Mutating a nanobody against a Youngiibacter bis(5'-nucleosyl)-tetraphosphatase

The surface covered by the binder in the models was a helix with an adjoining loop and strand, where many acidic side chains lay alongside several leucines and an arginine. It belonged to the asymmetrical bis(5'-nucleosyl)-tetraphosphatase from Youngiibacter, and the binder was a nanobody (VHH) of 118 residues. All structures and effects on binding described here were computed, and none was measured.

Target sequence: MKERSFGAVVVDEKGRFLLVKHRYGGHWDFPKGHMEGDESPLEAALREVLEETGLTLELFGEHVLKSEYSPKAGVEKTVDFYIGRGIGTVEIQEAEIEEYGYFSFEEALGKITYEESKTVLRKAYMLIEERKKRRSES

Starting nanobody: QVQLVEYGGGSVQAGGYLRLSCVASGSISNILVIGWYRQAPGKERELVASIFIGGVTKYADSVKGRFTISRDNAKNTVYLQMNSLKPEDTAVYYCAAKLIRGGGERYWGQGTQVTVSS

Predicted starting complex, target first:
């Protein structure tokens, strides 16, 4: 069985990463969820971030990072992650999200439950640092 | 609930400009995403441009750099500025929207014809 989810690596203006602890299972990860209706991947990602965290996004380009893993036997899951700055004040969707926090890269690397999401974090961090370098050179 | 009405369609020569308007009944601030689709005869309907709550925009590759989507919340109106029009832009243009927590439903306008002649 294959599942697809869409979400985002969300940073604040200090470059800290937003992570959420999902109520069922207790896993720390980026905000994400399933597509609804005829949504595009981007629509799903922005809606899930808004619903789970109350934030809207300022996207960093068109980058999409992917993870693939098996959450349980017979299930393969793929997640598409956009990258952007979160705008607004966090208001978690308490029915789904137990806890949230903003973490430095090293803190987030230690906090994330799944290795595949740590790989996404590392790639996102590299892209964010590269973006900072380009903006300082212009 | 949202009703969408398109304005501004018409005929223009290649290289010309048009601006479409989509007027929404209700608060445009309750709209998660609103945008423009188009359908030429014999072709599938395709996304042209959309604007999300918070301001993120998305464009089809075929219109990037030529078309600009914008919104005016005070007027509950979304605009599509179409520059450097080409004959392949000829289509019926539809406004469409999804609401925050609307269960995935997309609301559609009636459409407006855009014709670009060589």
């Amino acid at each position: 069985m294959k599942e697809r989810s869409f979400g985002a690596v969300v940073v604040d203006e200090k470059g800290r990463f937003l992570l959420v602890k999902h109520r069922y299972g207790g896993h720390w990860d980026f905000p994400k969820g399933h597509m609804e209706g005829d949504e595009s991947p981007l629509e799903a990602a922005l809606r899930e971030v808004l619903e789970e965290t109350g934030l809207t996004l300022e996207l960093f380009g068109e980058h999409v990072l992917k993870s693939e893993y098996s959450p349980k036997a017979g299930v393969e899951k793929t997640v598409d992650f956009y990258i952007g700055r979160g705008i607004g004040t966090v208001e978690i969707q308490e029915a789904e999200i137990e806890e949230y926090g903003y973490f430095s890269f090293e803190e987030a690397l230690g906090k994330i439950t799944y290795e595949e999401s740590k790989t996404v974090l590392r790639k996102a961090y590299m892209l964010i640092e590269e973006r900072k370098k380009r903006r300082s050179e212009s | 609930q949202v009703q969408l009405v398109e304005y501004g369609g018409g005929s223009v020569q290649a290289g010309g400009y048009l601006r479409l308007s989509c007027v929404a009944s209700g608060s445009i601030s309750n709209i998660l995403v609103i945008g423009w689709y188009r359908q030429a005869p014999g072709k599938e309907r395709e996304l042209v441009a959309s604007i999300f709550i918070g301001g993120v925009t998305k464009y089809a590759d075929s219109v990037k750099g030529r078309f600009t989507i914008s919104r005016d919340n005070a007027k509950n109106t979304v605009y599509l500025q179409m520059n450097s029009l080409k004959p392949e832009d000829t289509a019926v243009y539809y406004c469409a929207a999804k609401l925050i927590r609307g269960g995935g439903e997309r609301y559609w306008g009636q459409g407006t014809q855009v014709t670009v002649s060589s």

Numbering is sequential along each chain and follows no antibody scheme. Each mutant was made from, and compared with, the best design up to that point, called the reference. The first reference was the starting nanobody, which could not be placed on the target with confidence.

The first mutant, L32F+K98E, enlarged a hydrophobic residue in CDR1 and reversed a charge in CDR3. Neither Leu32 nor Lys98 had contacts that could be trusted. The result was a loss of predicted affinity. The binding mode stayed uncertain, and since the two mutations came together, neither could be blamed alone.

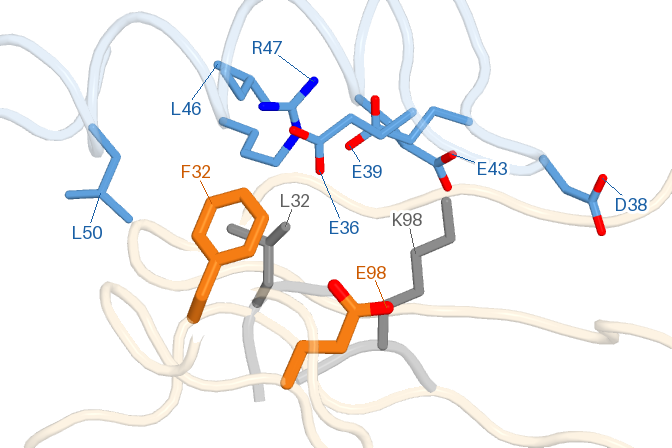
L32F+K98E with target residues including Glu39, Glu43 and Arg47, showing old side chains in gray, new ones in orange and the target's in blue. Only one of the repeated predictions is pictured each time, with dashes for its possible hydrogen bonds; the text counts only contacts that most of the models share.

I53Y replaced a branched aliphatic residue in CDR2, with no known partner, by a larger aromatic one bearing a hydroxyl. In the predictions this seemed to hurt binding. Tyr53 could not be located reliably against the target, so no contact explained the result.

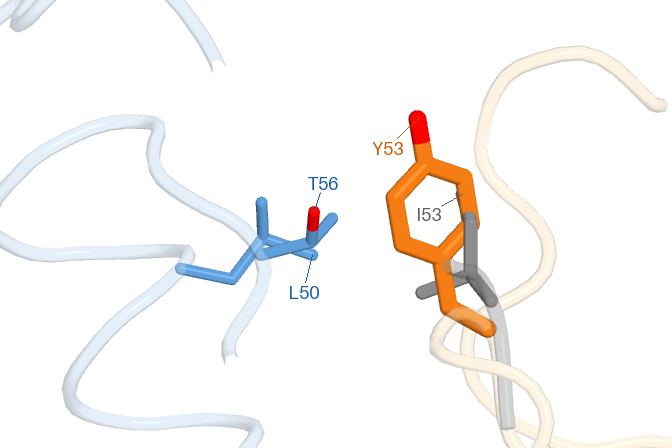
I53Y with target residues Leu50 and Thr56.

G54F put a phenyl ring on the next CDR2 position, where the glycine's surroundings were equally unclear. It was predicted to destabilize the complex, and no definite pose emerged. Replacing glycine adds bulk and restricts the backbone, and either might have mattered.

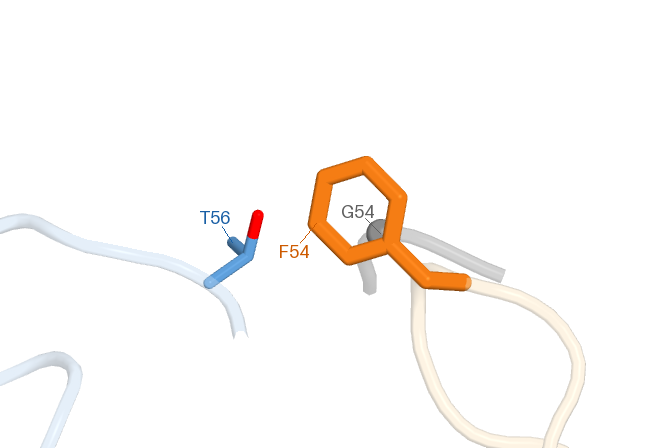
G54F with target residue Thr56.

V33K exchanged a small hydrophobic CDR1 residue, without assignable contacts, for a long cationic one. Predicted affinity fell, and the placement remained unresolved. Adding a positive charge here was evidently not enough, even against a target rich in acids.

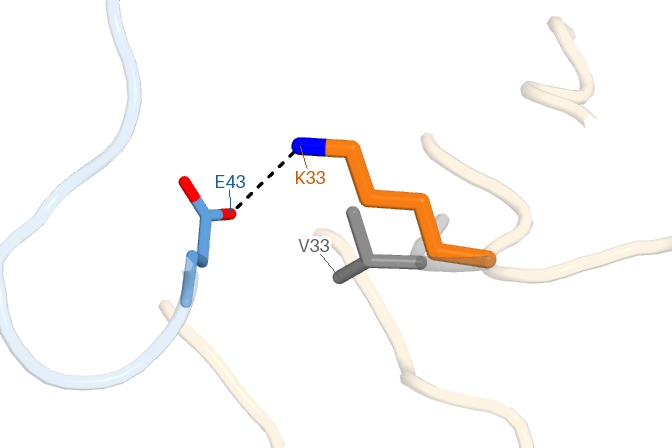
V33K with target residue Glu43.

G104D introduced a carboxylate into CDR3 at a glycine with no established partner. The modelling suggested that it hurt binding. Charge repulsion or lost loop flexibility could have been responsible, but there was no dependable structure to check either idea against.

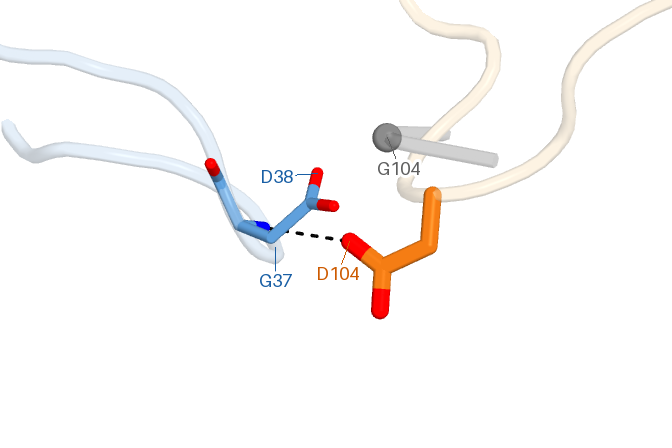
G104D with target residues Gly37 and Asp38.

G54D returned to the CDR2 glycine, its contacts still unknown, with a short acidic side chain. The computed complex was destabilized and its geometry stayed doubtful. Since residues as different as phenylalanine and aspartate both lost, the loop may have needed glycine's small size or flexibility.

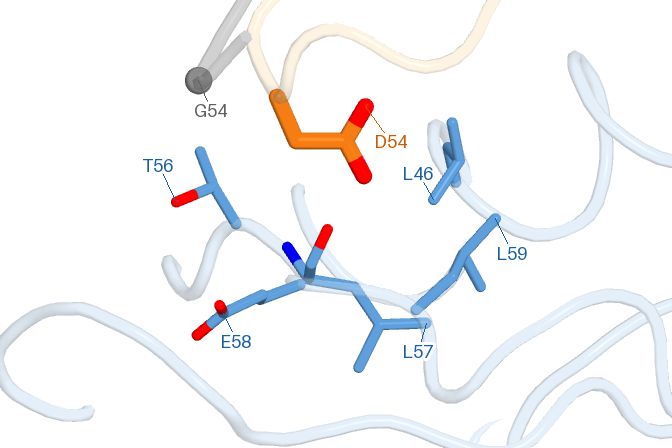
G54D with target residues Leu46, Thr56, Leu57, Glu58 and Leu59.

K98R kept the positive charge of Lys98, whose partners were undefined, but spread it over a guanidinium group. Predicted affinity was about level with the reference. Arg98 did have identifiable contacts, forming a salt bridge with the target's Asp38 and resting against Glu39. A plausible charge pair thus brought no clear advantage, and the mutation was not kept.

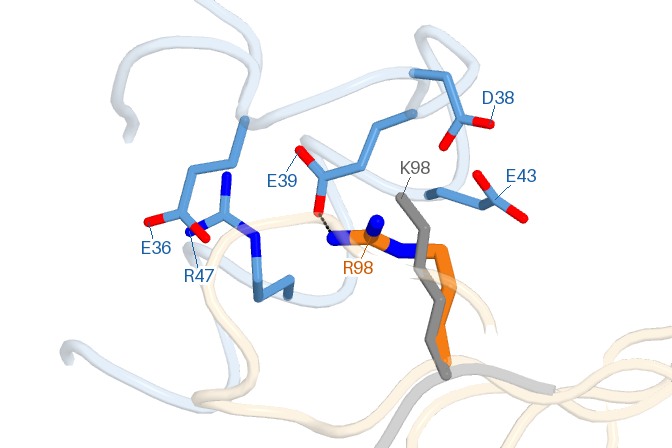
K98R with target residues Glu36, Asp38, Glu39, Glu43 and Arg47.

R106Y swapped a CDR3 arginine, also without reliable contacts, for a neutral aromatic residue. It appeared to harm predicted binding. Giving up a cation could be costly against an acidic surface, although the mutant offered no trustworthy pose to support that reading.

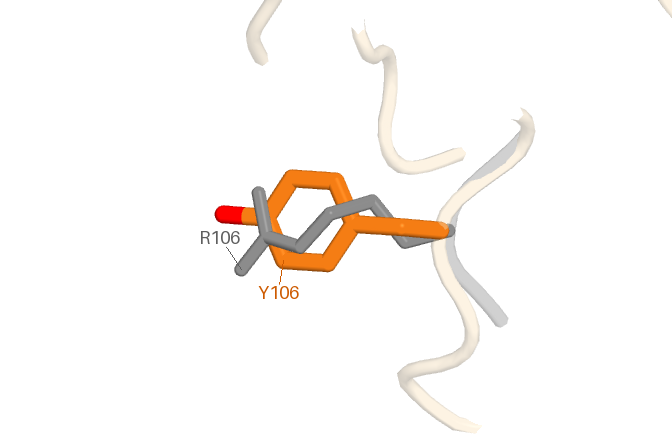
R106Y, with the old binder laid onto the new pose and no target residue near enough to draw.

V56K+R106M added a positive charge in CDR2 and removed one from CDR3, at positions where no interactions had been resolved. The pair was predicted to make the complex less stable. The nanobody's orientation was again uncertain, and the two effects could not be separated. The starting sequence remained the reference.

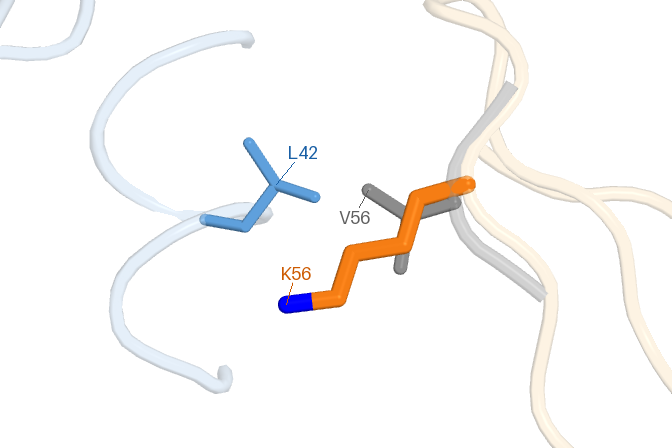
V56K with target residue Leu42, the old binder laid onto the new pose.

K58Q replaced a CDR2 lysine, which had no defined partner, with a neutral amide. This gave a large gain in predicted affinity and became the reference. The nanobody now had a credible pose, in which Gln58 hydrogen bonded to the target's Ser40 and lay against Leu42 near the start of the helix. The likely reason was that glutamine could sit beside a leucine without the cost of partly burying a charge, while still offering a polar group to the serine.

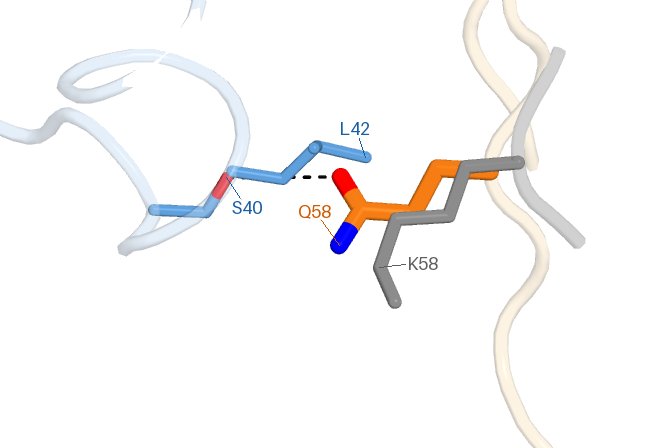
K58Q with target residues Ser40 and Leu42.

F52H, made on the K58Q background, altered a CDR2 ring that rested on the target's Glu43 and Leu46. By the calculations, it seemed to weaken binding. His52 touched the same residues, so a change of partners did not explain the loss. Presumably the smaller, more polar imidazole was a poorer match than phenylalanine for the leucine and the aliphatic stem of the glutamate.

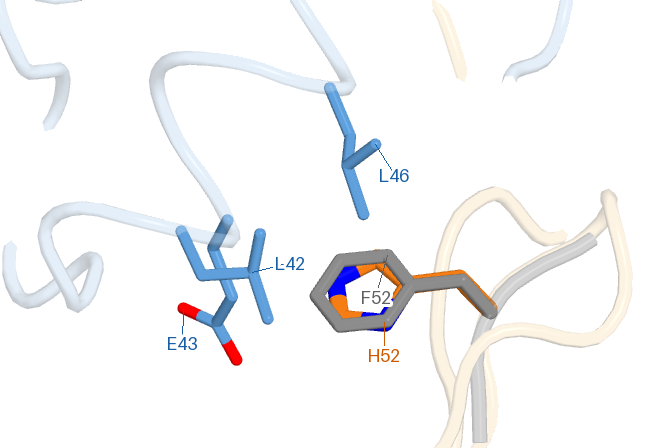
F52H with target residues Leu42, Glu43 and Leu46.

K98L removed the charge from a CDR3 lysine that lay against the target's Glu39 and formed a salt bridge with it, but also sat near the positive Arg47. The mutation was predicted to stabilize the complex, making K58Q+K98L the reference. Leu98 settled against the target's Glu43, as did the binder's Val33, and the binder's Arg106 gained a hydrogen bond to the backbone of Asp38. Hydrogen bonds were lost from the binder's Gln58 to Ser40, from Arg101 to the Glu51 backbone, and from the Gly104 backbone to Glu36. Relief of the repulsion and better nonpolar contact with the helix probably outweighed those bonds and the salt bridge. The Ser40 bond, in particular, proved dispensable in this model.

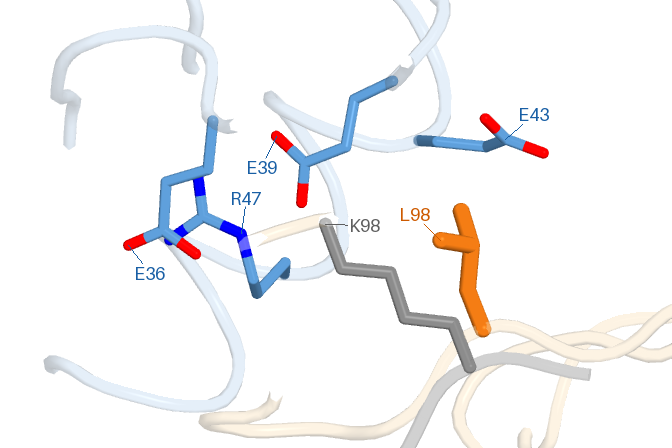
K98L with target residues Glu36, Glu39, Glu43 and Arg47.

L32Y+I34M changed two CDR1 residues: Leu32, which leaned on the target's Arg47, and Ile34, which had no persistent contact with the target. Predicted affinity dropped sharply, and the pair was discarded. The nanobody could no longer be placed with confidence. The residue at position 34 typically points into the core of such a domain, so methionine may have disturbed the support for CDR1, but this mutant alone could not assign the blame.

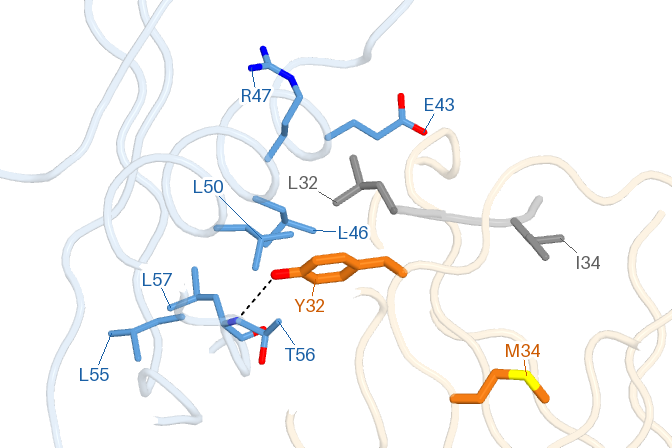
L32Y+I34M with target residues including Glu43, Leu46, Arg47 and Leu50.

I28T+L32Y combined the same replacement of Leu32, the neighbour of the target's Arg47, with a threonine at Ile28, a CDR1 residue that did not consistently reach the target. In the predictions the pair seemed to help binding, and both mutations joined the reference. Tyr32 hydrogen bonded to the target's Glu39 and lay across Glu43 and Arg47, while the binder's Ile100 picked up a contact with Glu51. Thr28 made no lasting contact.

Tyrosine plausibly suited the site because its ring could cover the stems of long charged side chains while its hydroxyl reached a polar partner. An indirect contribution from Thr28 could not be excluded, however. The contrast with the previous mutant cast suspicion on I34M, though L32Y was never tested by itself.

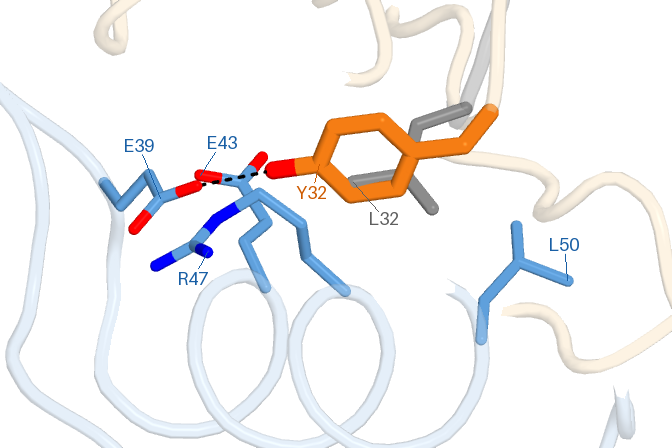
L32Y with target residues Glu39, Glu43, Arg47 and Leu50.

Y32W put a larger ring in place of the tyrosine that bonded to the target's Glu39 and covered Glu43 and Arg47. It was computed to destabilize the complex, so tyrosine stayed. Trp32 still touched Glu43 and Arg47 and also reached Leu46, but the bond to Glu39 was gone. The binder's Gly104 gained a backbone-to-backbone hydrogen bond with Asp38, while its Val33 came away from Glu43 and its Ile100 from Glu51. The missing hydroxyl and a bulkier ring shifting the neighbouring residues were both reasonable explanations.

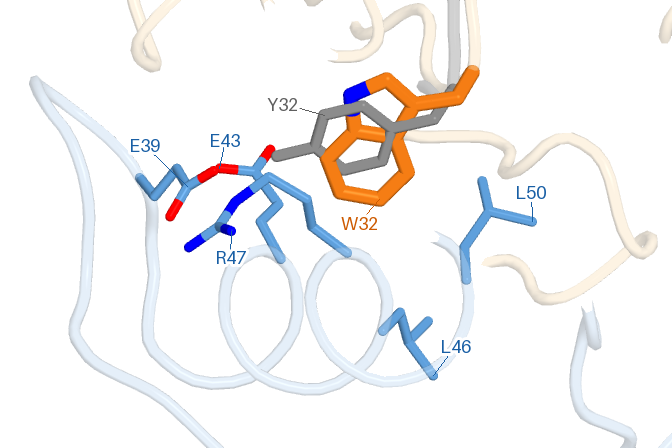
Y32W with target residues Glu39, Glu43, Leu46, Arg47 and Leu50.

L98N replaced the leucine lying against the target's Glu43 with a polar residue of roughly similar shape. The outcome was a predicted loss of affinity, and leucine was retained. Asn98 only grazed Glu39 and Glu43, although the binder's Arg101 and Arg106 gained contacts with Glu51 and Asp38, respectively. Asparagine is uncharged too, so leucine's advantage probably involved its nonpolar surface as well as its lack of charge. That also fitted arginine having done no better than lysine on the starting background.

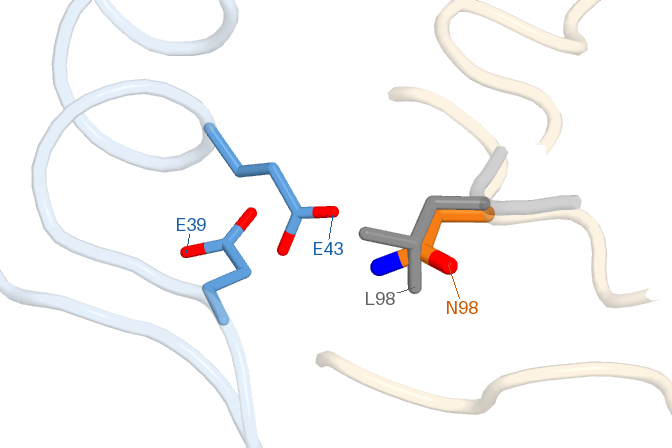
L98N with target residues Glu39 and Glu43.

The best design overall was I28T+L32Y+K58Q+K98L. It had a confidently modelled interface and was predicted to bind far better than the starting nanobody.

Final nanobody: QVQLVEYGGGSVQAGGYLRLSCVASGSTSNIYVIGWYRQAPGKERELVASIFIGGVTQYADSVKGRFTISRDNAKNTVYLQMNSLKPEDTAVYYCAALLIRGGGERYWGQGTQVTVSS

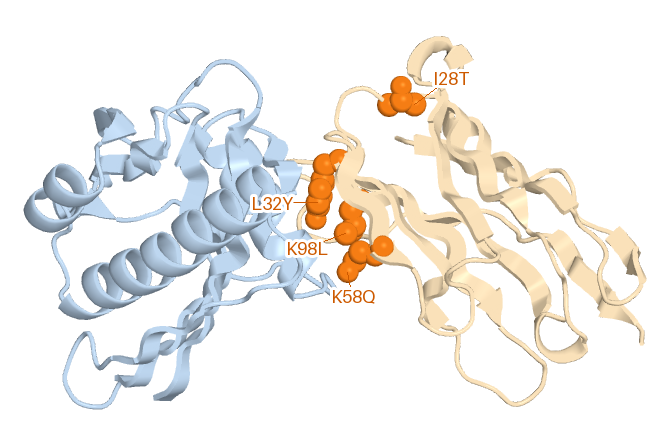
The whole final complex, with the target in pale blue, the binder in pale orange and the side chains changed by I28T+L32Y+K58Q+K98L as orange spheres.

Taken together, the predictions favored covering this target's helix with mostly neutral side chains, despite its many charges. The largest gain came from glutamine at binder position 58, beside the target's Leu42. Leucine was preferred at 98, against Glu43, and tyrosine over tryptophan at 32, where it spanned Glu43 and Arg47 and bonded to Glu39. Position 52 favored a nonpolar ring, with phenylalanine covering Leu42, Glu43 and Leu46.

Other binder residues completed the modelled interface, though their preferences were less well tested or untested. Val33 met the target's Glu43, Val56 met Leu46 and Leu59, and Ile100 lay on Arg47, Leu50 and Glu51. The backbone of Arg101 hydrogen bonded to Glu51, and Arg106 supplied a salt bridge to Glu43 and a hydrogen bond to the Asp38 backbone.

The predictions argued against lysine at binder positions 33, 58 and 98, a polar replacement for Phe52 or Leu98, and extra bulk beyond tyrosine at 32. On weaker evidence, from uncertain poses or paired mutations, they also favored leaving Ile34, Ile53, Gly54, Gly104 and Arg106 alone. Above all, they favored a close fit to the target's leucines and the stems of its charged residues, supported by a few well-placed polar contacts, over simply meeting an acidic surface with positive charge.